# Reading an antibody interface on a bacterial bAvd-like domain

The target is a bacterial bAvd-like domain-containing protein: MNYQRLPIWQQANRLLFELEISVKQFSRYHKYSVGLELRQTVLRLCKAIHRAFTRKNSKIKCIQHVVELIDDLKFQLQLTKELKAFKNFAQYEQLAELVVSLGKQAGGWFKQAKAEVNKVKLSVNLN

The starting binder is an antibody Fv: VH: QVQLQESGPGLVKPSETLSLTCTVSGFSGGPYLRHWVRQAPGKGLEWLGVILSPDFIFYNTPFTSRLTISVDTSKNQFSLKLSSVTAADTAVYYCARGSIDEGPHWGQGTLVTVSS VL: EIVLTQSPDFQSVTPKEKVTITCRASQSVDDDLHWYQQKPDQSPKLLIKHATTLESGIPSRFSGSGSGTDFTLTINSLEAEDAATYYCQQNYESSRTFGQGTKLEIK

Structure prediction before any mutation:
């Protein structure tokens, strides 16, 4: 199936788009520091989602990395807000909404993947 | 269709804690911005705070020491606790919920009276 | 704290007339200014978001304009059902604030 139809992929791309808009409005000082780091983490997240979808082996590990990158983003957004880099609170709030949504989707994906591995283990042991 | 309903005691004694719950029925789902807003009789609207997640909570500045907002997504509920109330806290309390994709949905409001 | 000051506080108007309500912010809020309508004994209802964007389902006789510190809500050709109190609200800062309200009554 096409990974581009996955809700988590669509949300990650929406986050990337909205973050680009927000970082453009950072001061020069913040744009090339915390702004750059935010953008890099979101790009790594997009790559990690693609890898977690396409990999057959180590799928649990790949999804766990997606969860970790989302947690990193939550922390980075909070620090960026404390540094007053966002144009306004509305930008921060909108990005936080998208990241929390991604976290819920990734957490659900992780649970589903763990449950699938446990089913395979059980059926092999019964044989 | 989403519906919000405030519930809790309509009468609270001074110095005690006002406690309200907003129950969301209909579609449950992704993250939402969940607000509490109040309106004293004959007065304007006053925003109290918002919760997106346990780690994303913001309060109106005058309320930061007295107000606690929490969410229980397993029950589709979010709650308000306002401590050390006085007669000035008598108001209709509204809950509301929205997201970047949806306009806000409001509860019908519940009157809470602070009186001896 | 960002203070929103509405004008007028009260206005008695004739149906079919144009109504203008203003909101002035104590500092720039860019376009993070929203308009709400509250009819008697009802919960508030979002009319205009981001200063100028009409919320879905709101009649086109409502419009919003302005940016920065000076904002206007306009009702072209007032209807009897538009008798309500109107509030501006900002989310430029984490502490959202409302204006004091503008009450419209029908003559």
């Amino acid at each position: 199936m096409n990974y581009q139809r996955l809700p988590i992929w669509q949300q990650a791309n929406r986050l990337l788009f909205e973050l680009e808009i927000s970082v453009k409005q950072f001061s020069r000082y913040h744009k090339y520091s915390v702004g750059l780091e935010l953008r890099q983490t979101v790009l790594r997240l997009c790559k990690a989602i693609h890898r977690a979808f396409t990999r057959k082996n180590s799928k649990i590990k790949c999804i766990q990395h997606v969860v970790e990158l989302i947690d990193d983003l939550k922390f980075q957004l909070q620090l960026t807000k404390e540094l007053k880099a966002f144009k306004n609170f509305a930008q921060y709030e909108q990005l936080a909404e998208l990241v929390v949504s991604l976290g819920k989707q990734a957490g659900g994906w992780f649970k589903q993947a763990k449950a699938e591995v446990n089913k395979v283990k059980l059926s092999v042991n019964l044989n | 269709q989403v519906q919000l309903q405030e519930s809790g005691p309509g009468l609270v004694k001074p110095s005690e804690t006002l406690s309200l719950t907003c129950t969301v029925s209909g579609f449950s789902g992704g993250p939402y911005l969940r607000h509490w807003v109040r309106q004293a009789p004959g007065k304007g609207l006053e925003w109290l705070g918002v919760i997106l997640s346990p780690d994303f909570i913001f309060y109106n500045t005058p309320f930061t020491s007295r107000l606690t907002i929490s969410v229980d997504t397993s029950k589709n509920q979010f709650s308000l606790k306002l401590s050390s109330v006085t007669a000035a806290d008598t108001a209709v309390y509204y809950c509301a919920r929205g997201s970047i994709d949806e306009g806000p949905h409001w509860g019908q409001g519940t009157l809470v009276t602070v009186s001896s | 704290e960002i203070v929103l000051t509405q004008s007028p506080d009260f206005q008695s108007v004739t149906p079919k007339e144009k109504v203008t309500i203003t909101c002035r912010a104590s500092q720039s809020v860019d376009d993070d200014l929203h308009w709400y309508q509250q009819k008697p004994d009802q919960s508030p209802k979002l009319l205009i978001k981001h200063a100028t964007t009409l919320e879905s389902g709101i009649p086109s006789r409502f419009s919003g304009s302005g940016s920065g510190t000076d904002f206007t809500l306009t009702i072209n050709s007032l209807e009897a059902e538009d008798a309500a109190t109107y509030y501006c609200q900002q989310n430029y800062e984490s502490s959202r604030t409302f204006g004091q309200g503008t009450k419209l009554e029908i003559k």

The site is mostly helical, with a loop at target K87 and N88. Its nonpolar residues, including F89, A96 and V100, lie among charged ones such as R14, E93, E97 and K104. The binder's heavy chain (HC) covers the helical face, while its light chain (LC) meets the loop and its neighbors.

Binder residues always carry HC or LC and are numbered sequentially along each chain, not by an antibody scheme. All structures here, and the binding outcomes drawn from them, are computed rather than measured. Each candidate is compared with the parent sequence, the best design up to that point.

## 1. LC E93L

In terms of binding the target, LC E93L presumably makes the binder far inferior to the parent sequence. This CDR-L3 glutamate only grazes target F89, yet with leucine the complex cannot be placed reliably. So slight a contact does not explain the loss. The glutamate stays.

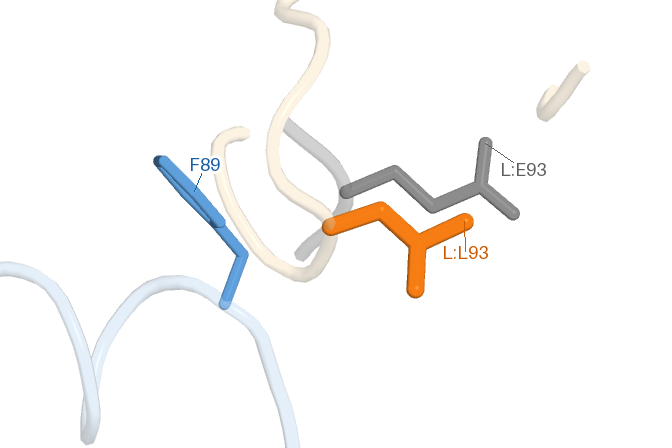
LC E93L laid onto the parent's pose near target F89, with the old side chain gray, the new one orange and target residues blue. Throughout, dashed lines are the polar contacts of just the one model drawn; a bond that most other predictions lack is treated as absent in the text.

## 2. LC R96L

The model suggests that LC R96L leaves affinity much lower than before. The CDR-L3 arginine forms a salt bridge with target E93, and the leucine candidate has no trustworthy binding mode. Leucine cannot pair with a carboxylate, so the missing bridge is the likely cause, and the arginine is retained.

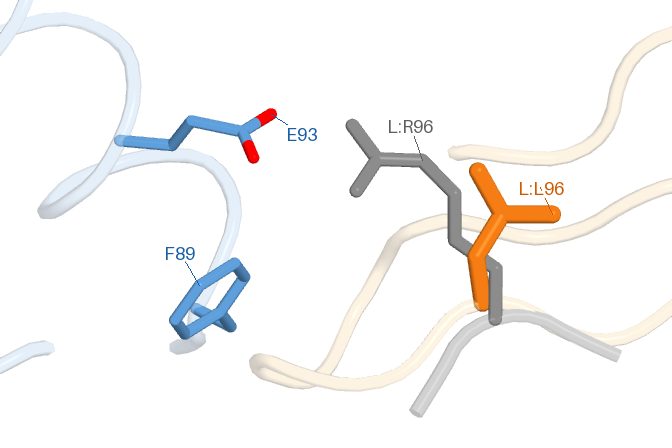
LC R96L laid onto the parent's pose, with target F89 and E93.

## 3. HC R34L and HC I100R

Together, HC R34L and HC I100R are predicted to weaken binding severely. In the parent, HC R34 in CDR-H1 sits near the like-charged target K104. HC I100 in CDR-H3 rests against target R14, Q94, E97 and L98, with a backbone hydrogen bond to E97.

The candidate yields no dependable pose and is dropped. An arginine beside target R14 may cost more than any repulsion relieved near K104, but neither mutation is tested alone.

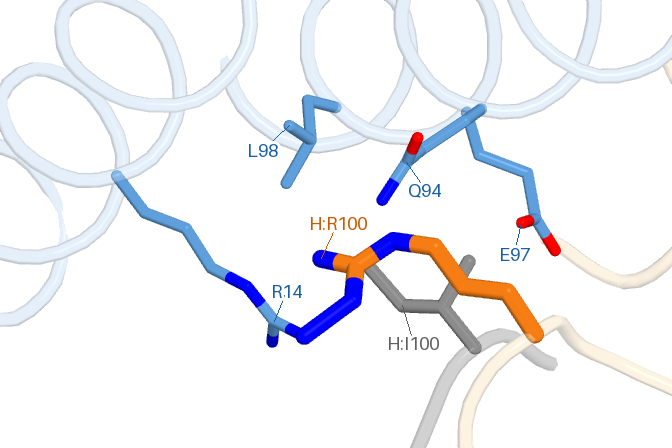
HC I100R with target R14, Q94, E97 and L98.

## 4. HC L52T

HC L52T presumably makes a much poorer binder than the parent sequence. The CDR-H2 leucine lies against target A96, E97 and V100, whereas threonine leaves the docking uncertain. A shorter, partly polar side chain probably covers this largely nonpolar patch badly. The parent is unchanged.

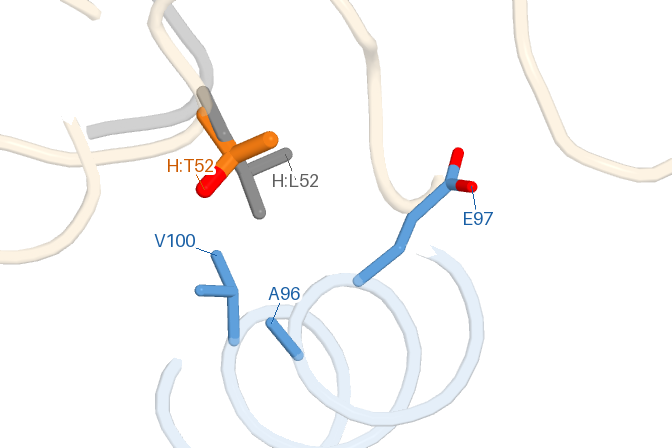
HC L52T with target A96, E97 and V100.

## 5. HC P31V

The model suggests that HC P31V leaves affinity higher than before. Proline in CDR-H1 touches target V100 and S101; valine keeps both and also reaches K104. The HC G30 backbone gains a hydrogen bond to that lysine, although HC L33 loses contact with target E97. Removing the proline ring may let the loop settle more comfortably against the helix. The mutation is carried forward.

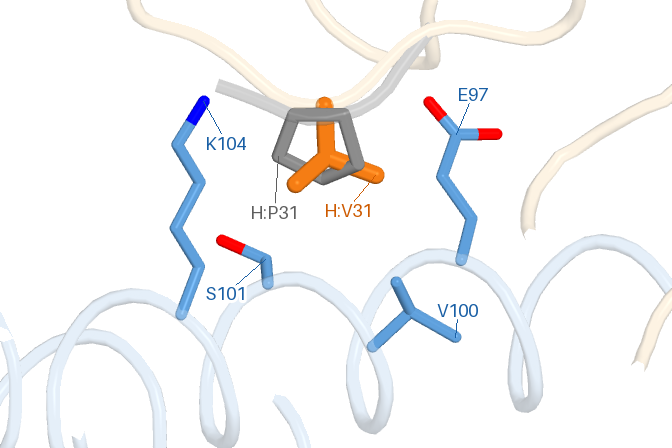
HC P31V with target E97, V100, S101 and K104.

## 6. HC L52I and LC Y92Q

HC L52I with LC Y92Q improves predicted binding. Of the leucine's three target partners, isoleucine keeps only V100. In CDR-L3, glutamine does what tyrosine does, lying against target N88 and making a backbone-to-backbone hydrogen bond with F89.

The new contacts appear elsewhere. HC D55 gains a salt bridge to target K74 and a backbone hydrogen bond to Q78, and HC L33 recovers target E97. Meanwhile HC F56 loses target E93 and HC F58 loses target K81. This looks like a reseating of CDR-H2, though this candidate alone cannot assign the credit. Both mutations are kept.

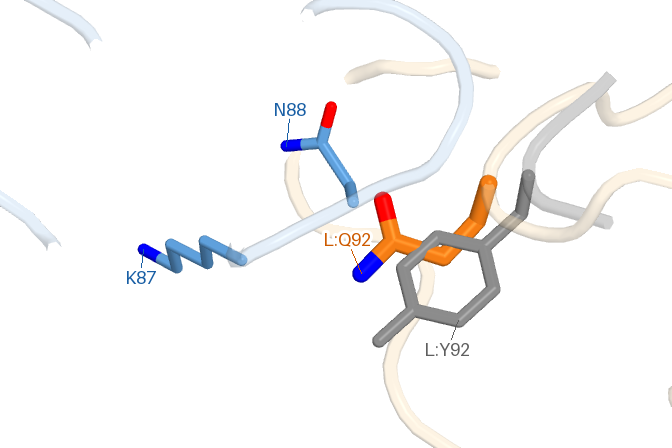
LC Y92Q with target K87 and N88.

## 7. LC Q92Y

The reversion LC Q92Y presumably leaves the binder on par with the parent sequence. Tyrosine preserves the target N88 contact and the backbone bond to F89, and adds a hydrogen bond to the K87 backbone without evident benefit. The main chain probably matters most here, which points to HC L52I as the source of the previous gain. Glutamine stays.

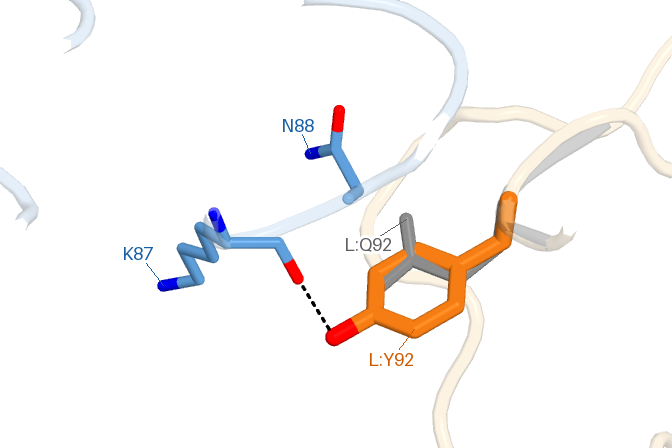
LC Q92Y with target K87 and N88.

## 8. LC D32V

With LC D32V, modelled affinity is higher than before. This CDR-L1 aspartate hydrogen-bonds to target N88 in the starting design, but in the current parent it merely brushes N88 and A90. Valine sits snugly against both.

LC N91 also gains a backbone-to-backbone hydrogen bond with target A90 and a hydrogen bond to target E93, while LC Q92 bonds to the target K87 backbone. The HC G30 bond to target K104 is lost. Replacing an underused charge with a compact hydrophobe plausibly lets the LC seat more closely. Valine joins the parent sequence.

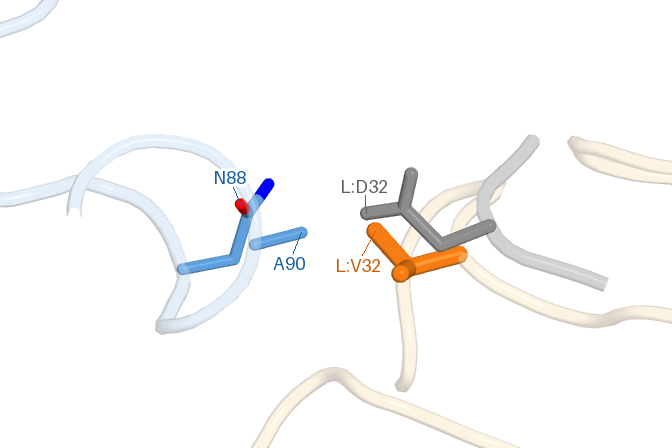
LC D32V with target N88 and A90.

## 9. HC F58T

HC F58T has essentially no effect on predicted binding. The CDR-H2 phenylalanine contacts target F89 and Y92, and threonine retains only F89. The ring therefore seems dispensable, but with nothing gained, the parent keeps it.

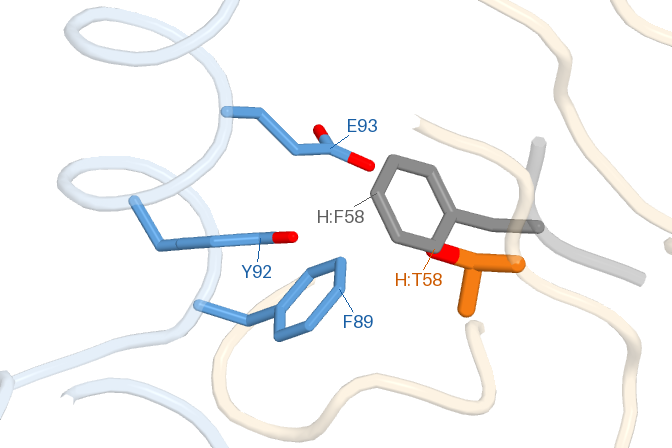
HC F58T with target F89, Y92 and E93.

## 10. HC S53Q

HC S53Q presumably makes the binder inferior to the parent sequence. Both side chains touch target V100, but the rest of CDR-H2 changes: target Q78 loses its backbone hydrogen bond from HC D55 and its packing with HC F56, while HC F58 regains target K81. The longer side chain may nudge the loop out of position, so serine remains.

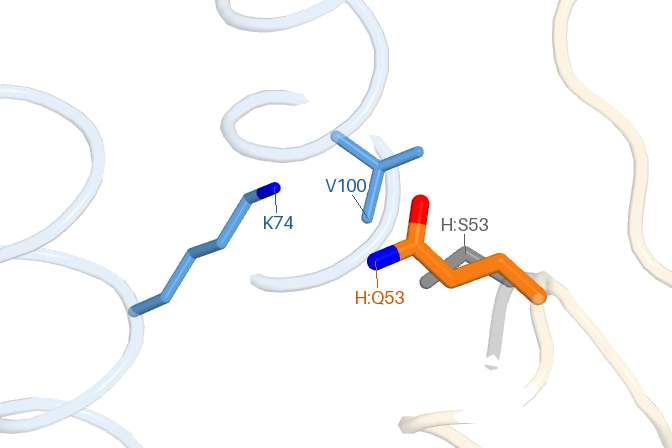
HC S53Q with target K74 and V100.

## 11. HC I52V

The model suggests that HC I52V leaves affinity lower than before. Valine touches target V100 just as isoleucine does, so the contacts offer no explanation. Taken with the threonine result, this suggests that the position needs nonpolar bulk that valine, one carbon shorter, cannot quite supply. Isoleucine is retained.

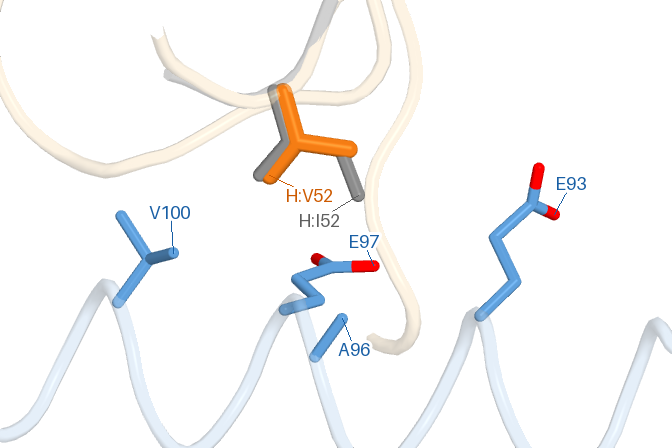
HC I52V with target E93, A96, E97 and V100.

## 12. HC F58M

HC F58M is expected to weaken binding. Methionine keeps target F89 and loses target Y92, but so does threonine, without penalty. The lost contact alone thus cannot account for the result; the cost of ordering a flexible side chain is one possibility. Phenylalanine stays.

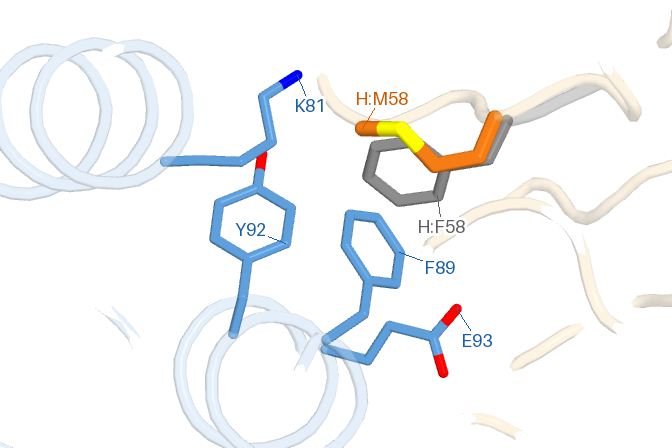
HC F58M with target K81, F89, Y92 and E93.

## 13. LC S94N and LC R96E

LC S94N and LC R96E together presumably leave binding far below that of the parent sequence. The first trades serine's contact with target F89 for a hydrogen bond to K81. The second replaces the salt bridge to target E93 with two neighboring negative charges. HC F58 also picks up target K81. Given the LC R96L result, charge reversal is the likelier culprit, although the asparagine's share is unknown. Neither is kept.

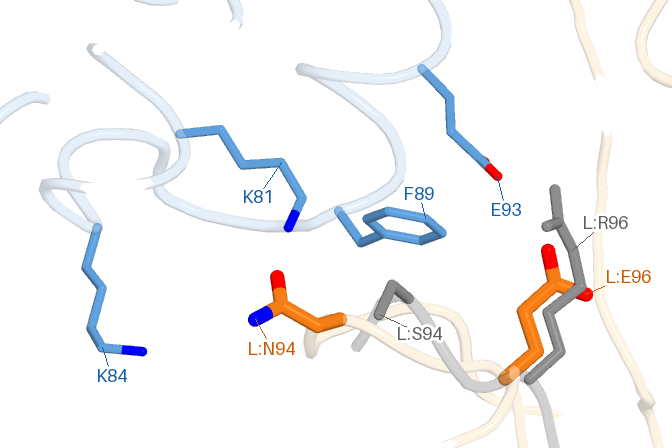
LC S94N and LC R96E with target K81, K84, F89 and E93.

## 14. LC E93W

Computed affinity with LC E93W is lower than before. Tryptophan, like glutamate, only skims target F89, and LC V32 loses its contact with target N88. Since leucine also fares badly here, the glutamate may help indirectly, through its charge or the shape of CDR-L3. It remains in place.

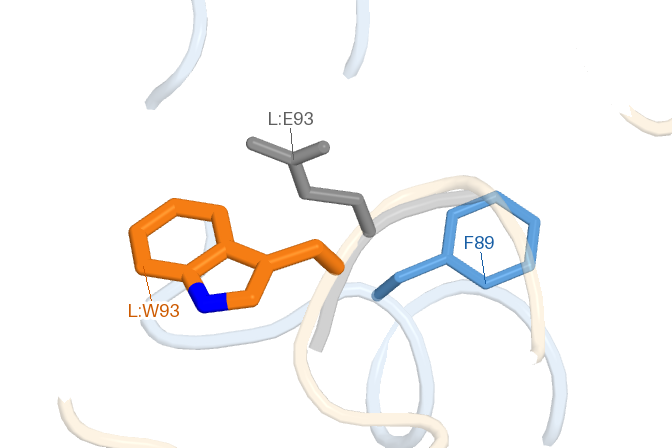
LC E93W with target F89.

## 15. HC L33H and HC S53Y

HC L33H with HC S53Y sharply weakens predicted binding. The CDR-H1 leucine lies against target E93 and E97, whereas histidine scarcely reaches E97. Tyrosine, despite its size, makes less contact with target V100 than serine does.

HC I52 gains packing with target E97 and HC D55 with target K74, but the latter's backbone bond to target Q78 disappears, as it does with HC S53Q. Crowding in CDR-H2 may again contribute, though the two effects cannot be separated. Both mutations are set aside.

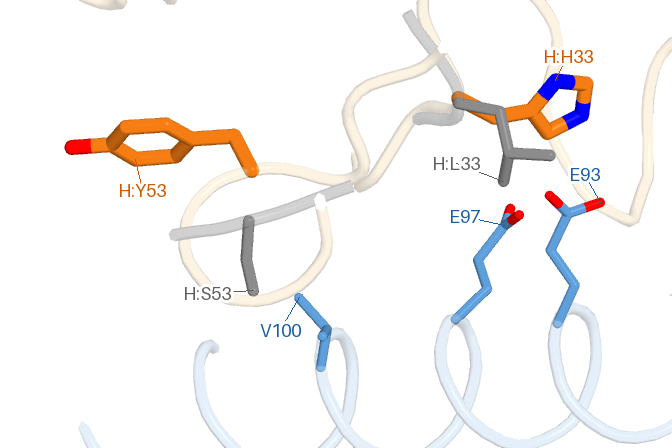
HC L33H and HC S53Y with target E93, E97 and V100.

## The resulting design and what the target wants

The best design is candidate 8, carrying HC P31V, HC L52I, LC D32V and LC Y92Q. Its interface is confidently modelled, and its predicted binding is far better than that of the start.

Its sequence is: VH: QVQLQESGPGLVKPSETLSLTCTVSGFSGGVYLRHWVRQAPGKGLEWLGVIISPDFIFYNTPFTSRLTISVDTSKNQFSLKLSSVTAADTAVYYCARGSIDEGPHWGQGTLVTVSS VL: EIVLTQSPDFQSVTPKEKVTITCRASQSVDDVLHWYQQKPDQSPKLLIKHATTLESGIPSRFSGSGSGTDFTLTINSLEAEDAATYYCQQNQESSRTFGQGTKLEIK

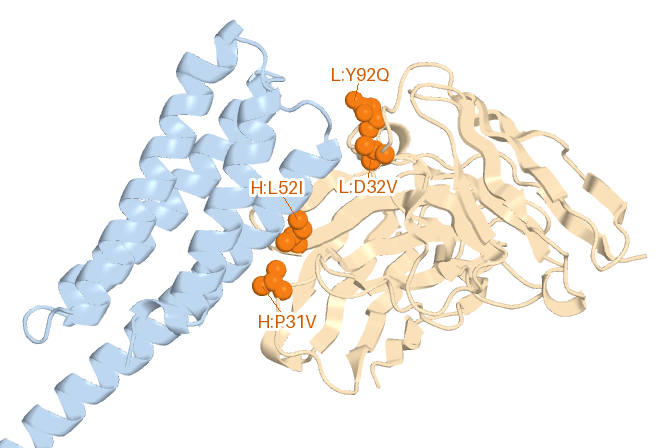
The final complex, with the target pale blue, the binder pale orange and side chains that differ from the start as orange spheres.

The predictions favor aliphatic side chains around target V100, namely HC V31 and HC I52, with a small neighbor at HC S53. In this arrangement HC D55 pairs with target K74, and the HC F56 ring spans target K74, Q78, Y92, A96 and V100. HC L33 and HC I100 add nonpolar packing around target E97, and HC D101 pairs with target R14, though none of these three is tested individually.

On the LC, they favor a compact hydrophobe, LC V32, against target N88 and A90, backbone hydrogen bonds from LC N91 and LC Q92, and especially the positive charge of LC R96 opposite target E93. LC position 92 accepts glutamine or tyrosine, and HC position 58 accepts phenylalanine or threonine.

They disfavor removing or reversing the LC R96 charge, shrinking HC I52, enlarging HC S53, placing methionine at HC position 58, or replacing LC E93 with a large hydrophobe.